The binder covered a surface of single-stranded DNA-binding protein built largely from β-strands and edged by loops, where acidic and basic side chains lay among aromatic and aliphatic ones. The starting design was a 74-residue minibinder that set two helices against this surface. All structures were predictions, and every binding outcome was computed from them rather than measured.

Target sequence: MAGETVITIIGNLTADPELRTTRDGGAVANFSIAATPRVYDRQSQQWVDGDVLFLRCTAWRDLAEHCANSLAKGMRVIAQGRLQQRSYQAQDGSQRTVIELQVDEIGPSLRYATAQVRKMQSGGYQGGNANGGFGGNGDQQPQQAWQQSQAPADDPWSTPAEESEF

Starting binder sequence: SKEIRAKERKLRRSYMKQVSEISDEESREKKRIREEYGEDAEEELEKAWEKYQEKFAKAHEEYQKQMEEIKAQQ

A model of the two together, with the target as the first chain:
Amino acid sequence: MAGETVITIIGNLTADPELRTTRDGGAVANFSIAATPRVYDRQSQQWVDGDVLFLRCTAWRDLAEHCANSLAKGMRVIAQGRLQQRSYQAQDGSQRTVIELQVDEIGPSLRYATAQVRKMQSGGYQGGNANGGFGGNGDQQPQQAWQQSQAPADDPWSTPAEESEF
Amino acid sequence: SKEIRAKERKLRRSYMKQVSEISDEESREKKRIREEYGEDAEEELEKAWEKYQEKFAKAHEEYQKQMEEIKAQQ
Repeated sequence: MAGETVITIIGNLTADPELRTTRDGGAVANFSIAATPRVYDRQSQQWVDGDVLFLRCTAWRDLAEHCANSLAKGMRVIAQGRLQQRSYQAQDGSQRTVIELQVDEIGPSLRYATAQVRKMQSGGYQGGNANGGFGGNGDQQPQQAWQQSQAPADDPWSTPAEESEF
Repeated sequence: SKEIRAKERKLRRSYMKQVSEISDEESREKKRIREEYGEDAEEELEKAWEKYQEKFAKAHEEYQKQMEEIKAQQ
């Protein structure tokens, strides 16, 4: 039992995930999520944007590789993980505290996009062509998910701009 | 007012773009450090993390200051 604080954040990636290999041969992915909450403004009686929340995230092992291969700058994601506090000394000598997220689960948000999911197979099979054509025509392994993951050119909050057909 | 909300939206977009640029820069620098130092990169990666955390913090502080100035115009 970890006793850790688990949270869910929904927001957009600020850059492509950075994938690296650890000394033990595992994988780590680093990325950040920016979320703008909607808050009720009692004076205008309207929902308005609140302050932006920026959260640095880390994913490990197979999840890290899947993040790097599936997610891109600008994509809207839903992530769940464990908060960790980190402290460091700033250049001006002051002590600073930052909160980071160790990601346990993450996926693309389907609020404004569609997704195609490729089920991972033991052994990393490379079927001669794309996975979408093999044996399972009812298999919804469609490349459109990655088309929806193309990052917007100049606005990280914009809706994914392009859908392409396979 | 609509004018004030438009200023807030513009500031959020500017902040998000700045954060995205810092994130891209950090990713490139960490990659370069790993290529240069290999298995000995740990100390340099920690220095980079602190450097970029400072850049993120500065961007956020300026965003908060400017947002407070806009909200004070109500």

Each trial introduced mutations into the running best, initially the starting design, and was compared with it.

## Trial 1: position 12

When arginine 12 to tyrosine was present, the binder's predicted hold on the target loosened greatly. In the first helix, the arginine had hydrogen-bonded to the backbone of target Asp49 and Gly50 and rested against Asp49 and Val52. The variant could not be placed reliably, but a rigid ring may have fitted poorly where a flexible chain had lain.

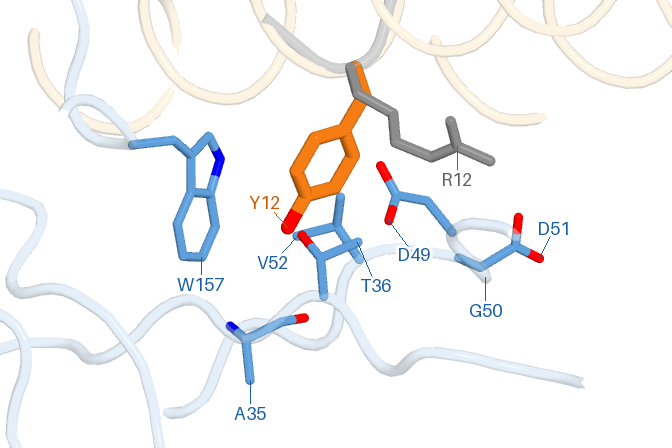
Arginine 12 to tyrosine, overlaid on the earlier pose near target Asp49, Gly50 and Val52, with the old side chain gray, the new one orange and target residues blue. These views use one predicted model apiece and draw its polar contacts as dashes; the text counts only contacts that most of the models share.

## Trial 2: positions 23 and 71

With serine 23 to alanine and lysine 71 to aspartate, the modelled interaction suffered. Alanine lacked the hydroxyl that had bonded to target Thr14 and only grazed that residue. Near the end of the second helix, aspartate removed a salt bridge to target Asp51 and brought a like charge to that region. The binder also shifted, and either mutation could have been responsible.

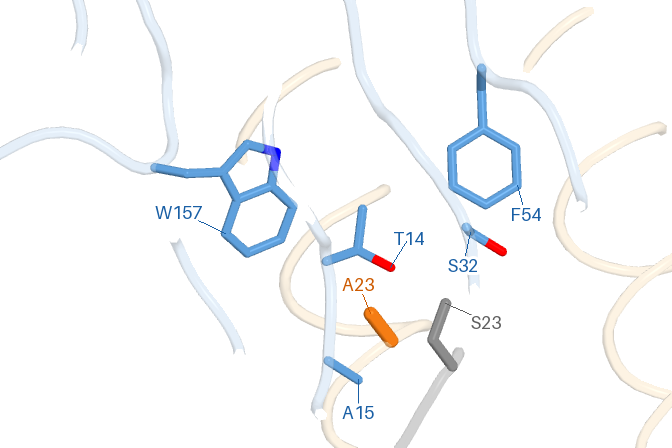
Serine 23 to alanine, with target Thr14, Ala15 and Phe54.

## Trial 3: positions 57 and 71

With alanine 57 to glycine and lysine 71 to methionine introduced, predicted affinity fell. The alanine had only brushed target Arg96, and neither new residue kept a stable contact. Salt bridges gained elsewhere, to target Arg20 and Arg86, did not compensate. The bridge to target Asp51 was again lost, although glycine could also have destabilized the second helix.

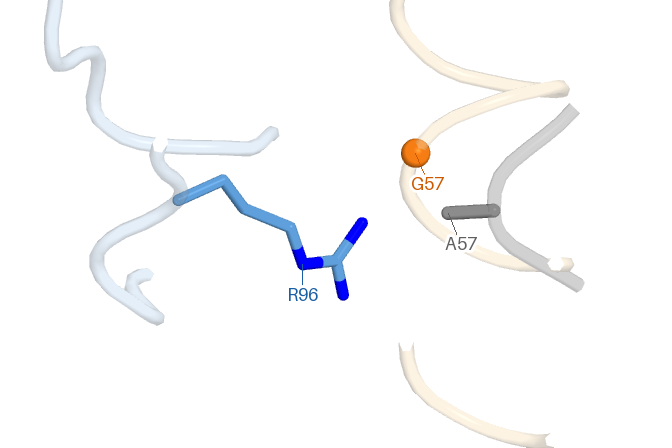
Alanine 57 to glycine, with target Arg96.

## Trial 4: positions 26 and 61

Given glutamate 26 to arginine and glutamate 61 to valine, the binder's computed grip weakened sharply. The glutamates, one on each helix, had formed salt bridges with target Arg56 and Arg96, respectively. One charge was reversed and the other removed, and no dependable binding arrangement emerged. Their separate costs were unresolved.

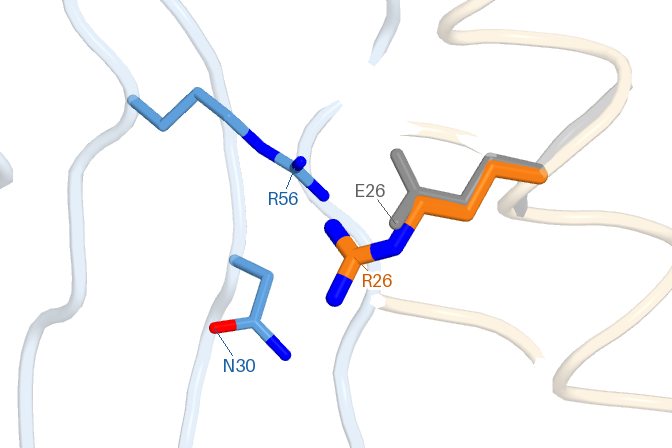
Glutamate 26 to arginine, overlaid on the earlier pose beside target Asn30 and Arg56.

## Trial 5: position 26

For the glutamate 26 to lysine variant, the predicted interaction suffered severely. Its placement was again uncertain, this time after a single mutation. Replacing the acidic partner of target Arg56 with a positive charge probably turned attraction into repulsion, which could also account for much of the preceding result.

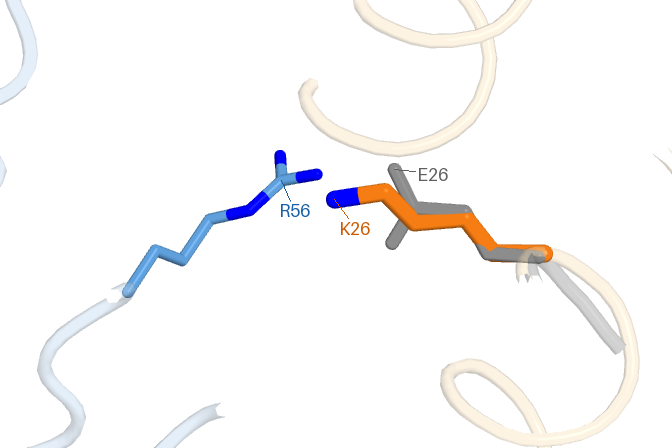
Glutamate 26 to lysine, overlaid on the earlier pose beside target Arg56.

## Trial 6: position 54

After glutamate 54 to lysine, modelled affinity dropped. This second-helix glutamate had hydrogen-bonded to target Tyr88, lain against Tyr88 and Ala90, and paired with Arg96. The variant had no trustworthy pose, though a positive charge near that arginine was a plausible liability.

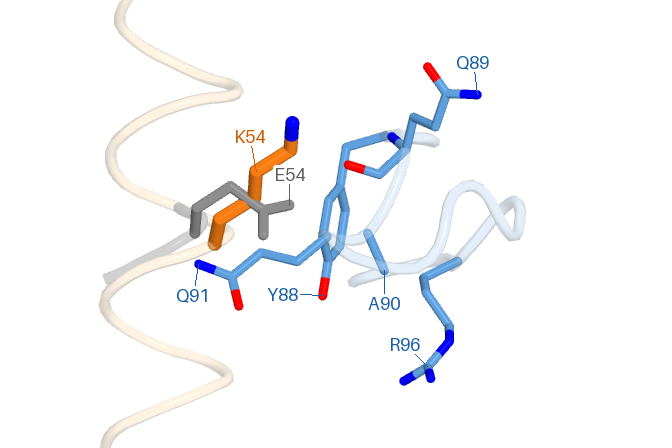
Glutamate 54 to lysine, with target Tyr88, Ala90 and Arg96.

## Trial 7: position 12

Where arginine 12 to methionine was present, the expected hold on the target stayed about the same. Methionine kept the packing against target Asp49 and Val52 while giving up the backbone hydrogen bonds. A flexible, neutral chain therefore seemed sufficient here, and the running best was retained.

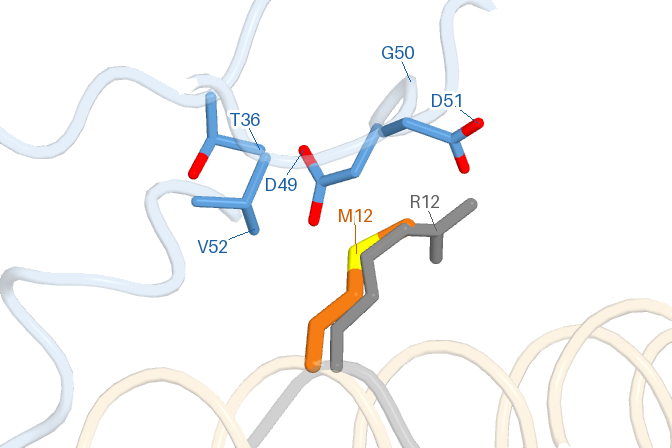
Arginine 12 to methionine, with target Asp49, Gly50 and Val52.

## Trial 8: position 39

In the glutamate 39 to isoleucine variant, the computed interaction was essentially unaffected. The glutamate, in the loop between the helices, had made a backbone hydrogen bond with target Arg23, whereas isoleucine made no lasting contact. That peripheral bond appeared dispensable, although a new salt bridge from binder Lys30 to target Glu18 may have offset its loss. The mutation was not kept.

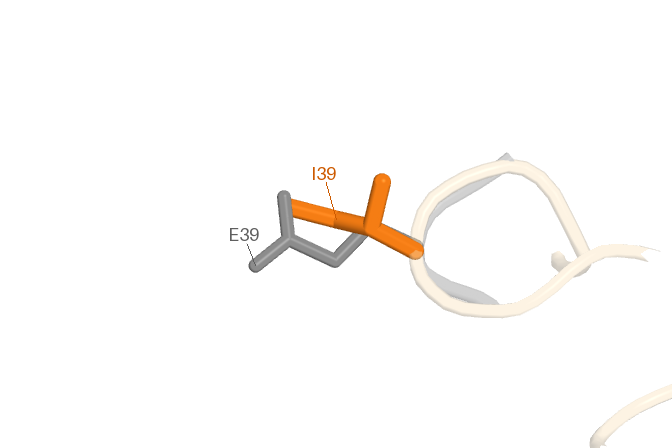
Glutamate 39 to isoleucine, with the old binder overlaid on the new pose and no target residue near enough to draw.

## Trial 9: positions 30 and 56

With lysine 30 to histidine and phenylalanine 56 to alanine introduced, predicted affinity declined. Histidine kept the lysine's packing against target Glu18 and added a hydrogen bond to it. Alanine, however, lost the phenylalanine's contacts with target Phe54 and Arg56. Removing that ring from the middle of the interface was the likelier cause, but neither mutation was tested alone.

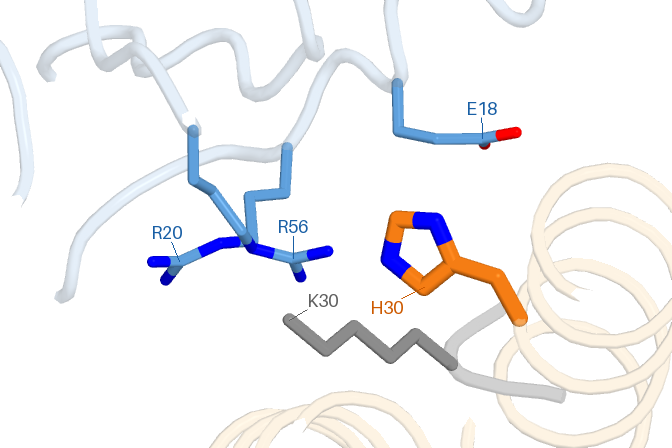
Lysine 30 to histidine, with target Glu18, Arg20 and Arg56.

## Trial 10: position 30

Once lysine 30 to tyrosine was in place, the binder's modelled hold tightened. Tyrosine still lay against target Glu18 but no longer held a positive charge close to target Arg56, which probably relieved repulsion. Elsewhere, binder Arg34 gained a hydrogen bond to the backbone of target Leu19, and binder Glu42 paired with target Arg20. Some first-helix packing against target Thr14, Asp49 and Trp157 was lost. This variant became the running best.

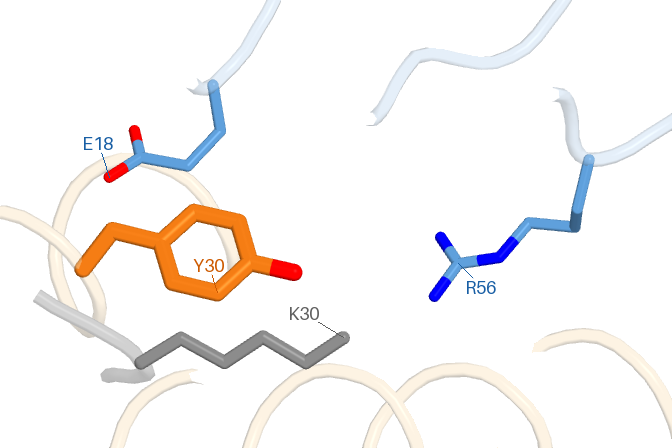
Lysine 30 to tyrosine, with target Glu18 and Arg56.

## Trial 11: position 54

With glutamate 54 to arginine, the predicted interaction suffered. In the running best, the glutamate had touched target Tyr88 and Ala90 and hydrogen-bonded to the backbone of Gln91. Arginine kept only the Tyr88 contact. As with lysine, a positive side chain seemed ill suited to the neighbourhood of target Arg96.

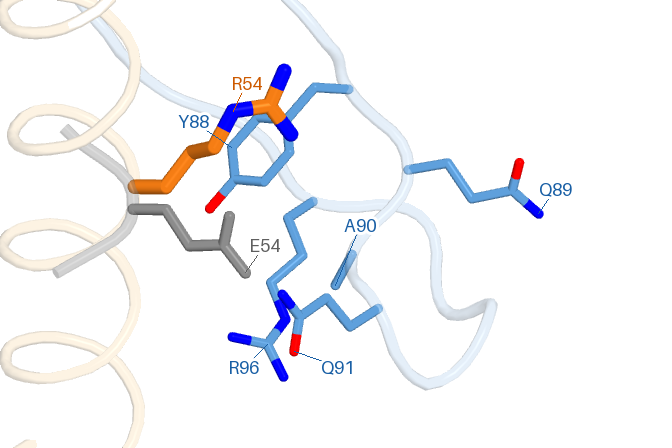
Glutamate 54 to arginine, with target Tyr88, Ala90, Gln91 and Arg96.

## Trial 12: positions 12 and 49

Following arginine 12 to histidine and tryptophan 49 to methionine, computed affinity fell steeply. By then the arginine only skimmed target Asp49 to Val52, while the second-helix tryptophan packed against target Asn30 and Arg56 and made a backbone hydrogen bond with the latter. The variant's position could not be established. Losing the broad indole may have been costly, but so may another ring at position 12.

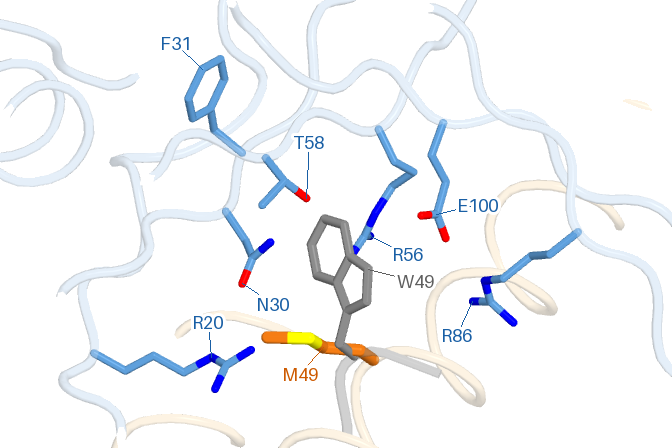
Tryptophan 49 to methionine, with target Asn30, Arg56, Arg86 and Glu100.

## Trial 13: positions 12 and 16

When arginine 12 to asparagine and methionine 16 to leucine were both present, the predicted hold tightened greatly. Where arginine had made only glancing contact, asparagine hydrogen-bonded to the backbone of target Gly50 and packed against Val52. One helical turn away, leucine preserved methionine's contact with the same valine. A short amide and a less flexible hydrophobic chain may have seated this end of the helix more snugly, although their contributions were not separated. Both were carried into the new running best.

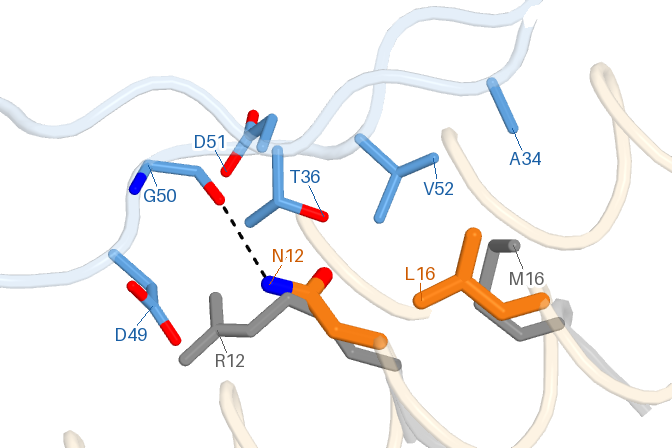
Arginine 12 to asparagine and methionine 16 to leucine, with target Ala34, Gly50 and Val52.

## Trial 14: positions 34 and 57

In the variant with arginine 34 to phenylalanine and alanine 57 to methionine, the modelled interaction suffered. Phenylalanine lay against target Arg20 and Thr21 but gave up the salt bridge to Glu18 and the hydrogen bond to the Leu19 backbone. Methionine reached target Arg96, where alanine had merely grazed Tyr88. Binder Glu42 also lost its bridge to target Arg20, and binder Trp49 lost contacts. The added packing apparently did not repay these losses, though neither mutation was isolated.

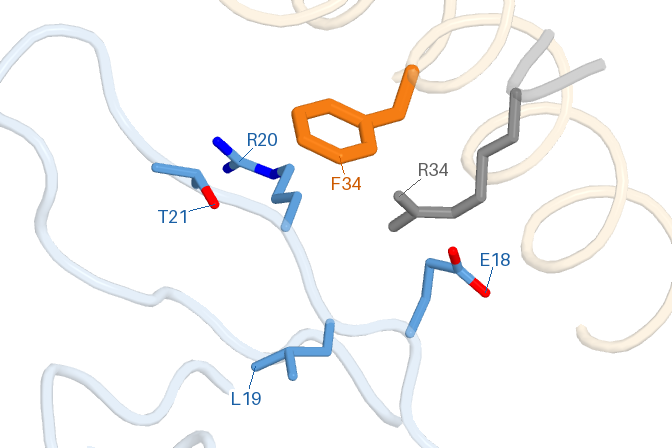
Arginine 34 to phenylalanine, with target Glu18, Leu19, Arg20 and Thr21.

## Trial 15: positions 49 and 67

With tryptophan 49 to tyrosine and methionine 67 to tyrosine introduced, expected affinity fell. Binder Tyr49 kept the contacts with target Asn30 and Arg56 and added a hydrogen bond to Glu100. Binder Tyr67 touched and hydrogen-bonded to target Asp51, which methionine had scarcely reached, but the salt bridge from binder Lys71 to that aspartate disappeared. That exchange or the smaller ring at position 49 might have mattered, though the contacts gave no clear explanation.

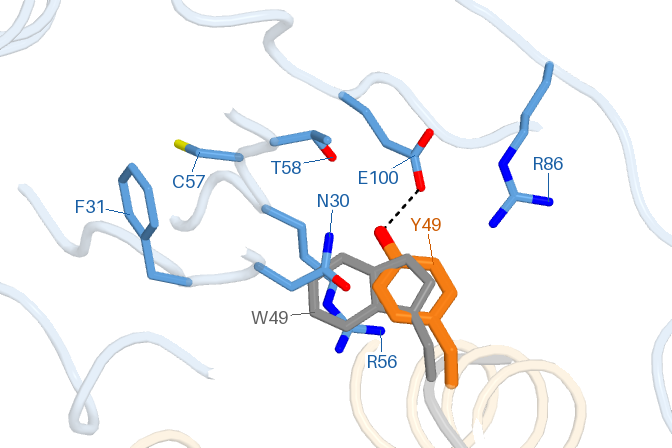
Tryptophan 49 to tyrosine, with target Asn30, Arg56 and Glu100.

## Trial 16: position 54

With glutamate 54 to leucine in place, the binder's computed grip held about steady. Leucine traded contacts with target Ala90 and Gln91 for packing against Tyr88 and Arg96, while binder Gln53 gained a hydrogen bond to target Glu100. Taken with the lysine and arginine results, this suggested that avoiding positive charge mattered more here than supplying negative charge. The running best kept its glutamate.

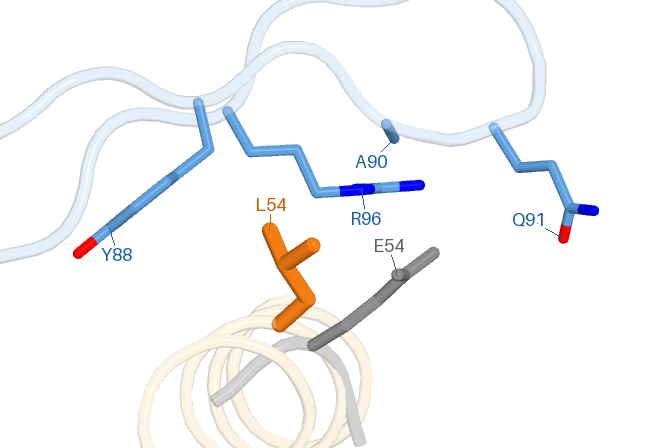
Glutamate 54 to leucine, with target Tyr88, Ala90, Gln91 and Arg96.

## Trial 17: positions 5 and 12

For the variant with arginine 5 to alanine and asparagine 12 to phenylalanine, the predicted interaction suffered badly. The arginine had paired with target Asp41 and rested on Val48, and the asparagine had bonded to the target Gly50 backbone. Neither new side chain could supply those polar interactions, and no credible pose was obtained. The result echoed the earlier rings at position 12, but the lost salt bridge could also have contributed.

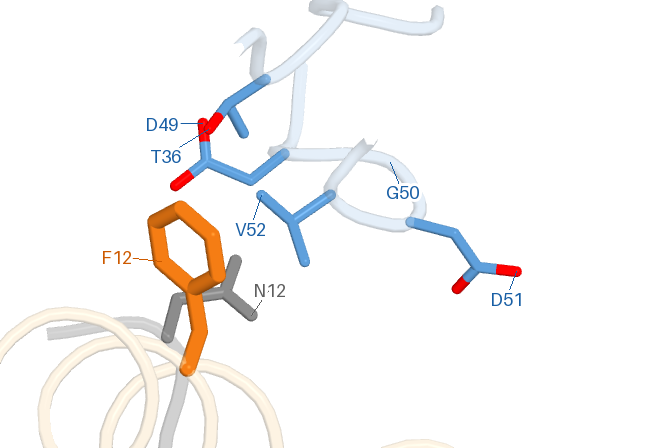
Asparagine 12 to phenylalanine, with target Asp49, Gly50 and Val52.

## The resulting design and the target's preferences

The best design overall came from trial 13 and carried lysine 30 to tyrosine, arginine 12 to asparagine and methionine 16 to leucine. It was predicted to bind far better than the starting design, with a confidently modelled interface.

Final binder sequence: SKEIRAKERKLNRSYLKQVSEISDEESREYKRIREEYGEDAEEELEKAWEKYQEKFAKAHEEYQKQMEEIKAQQ

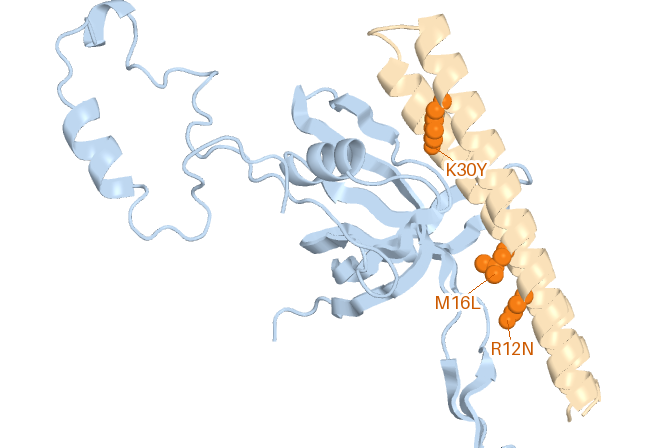
The whole final complex, with the target pale blue, the binder pale orange and side chains differing from the start as orange spheres.

Around target Gly50 and Val52, the predictions favored a compact hydrogen-bonding residue at binder position 12 together with leucine at 16. Around target Arg56, they favored an acid at binder position 26 and a neutral tyrosine at 30. Evidence from paired mutations, and thus less certain, supported keeping binder Trp49 and Phe56 as large aromatics against target Asn30, Phe54 and Arg56. It likewise supported binder Ser23 at target Thr14, and the salt bridges from binder Arg5, Arg34, Glu61 and Lys71 to target Asp41, Glu18, Arg96 and Asp51, respectively.

Binder position 54 accepted glutamate or leucine, and loop position 39 tolerated isoleucine. The predictions argued against positive charge at binder positions 26 and 54, near the target's arginines, against aromatic rings at position 12, and against giving up established salt bridges for extra packing.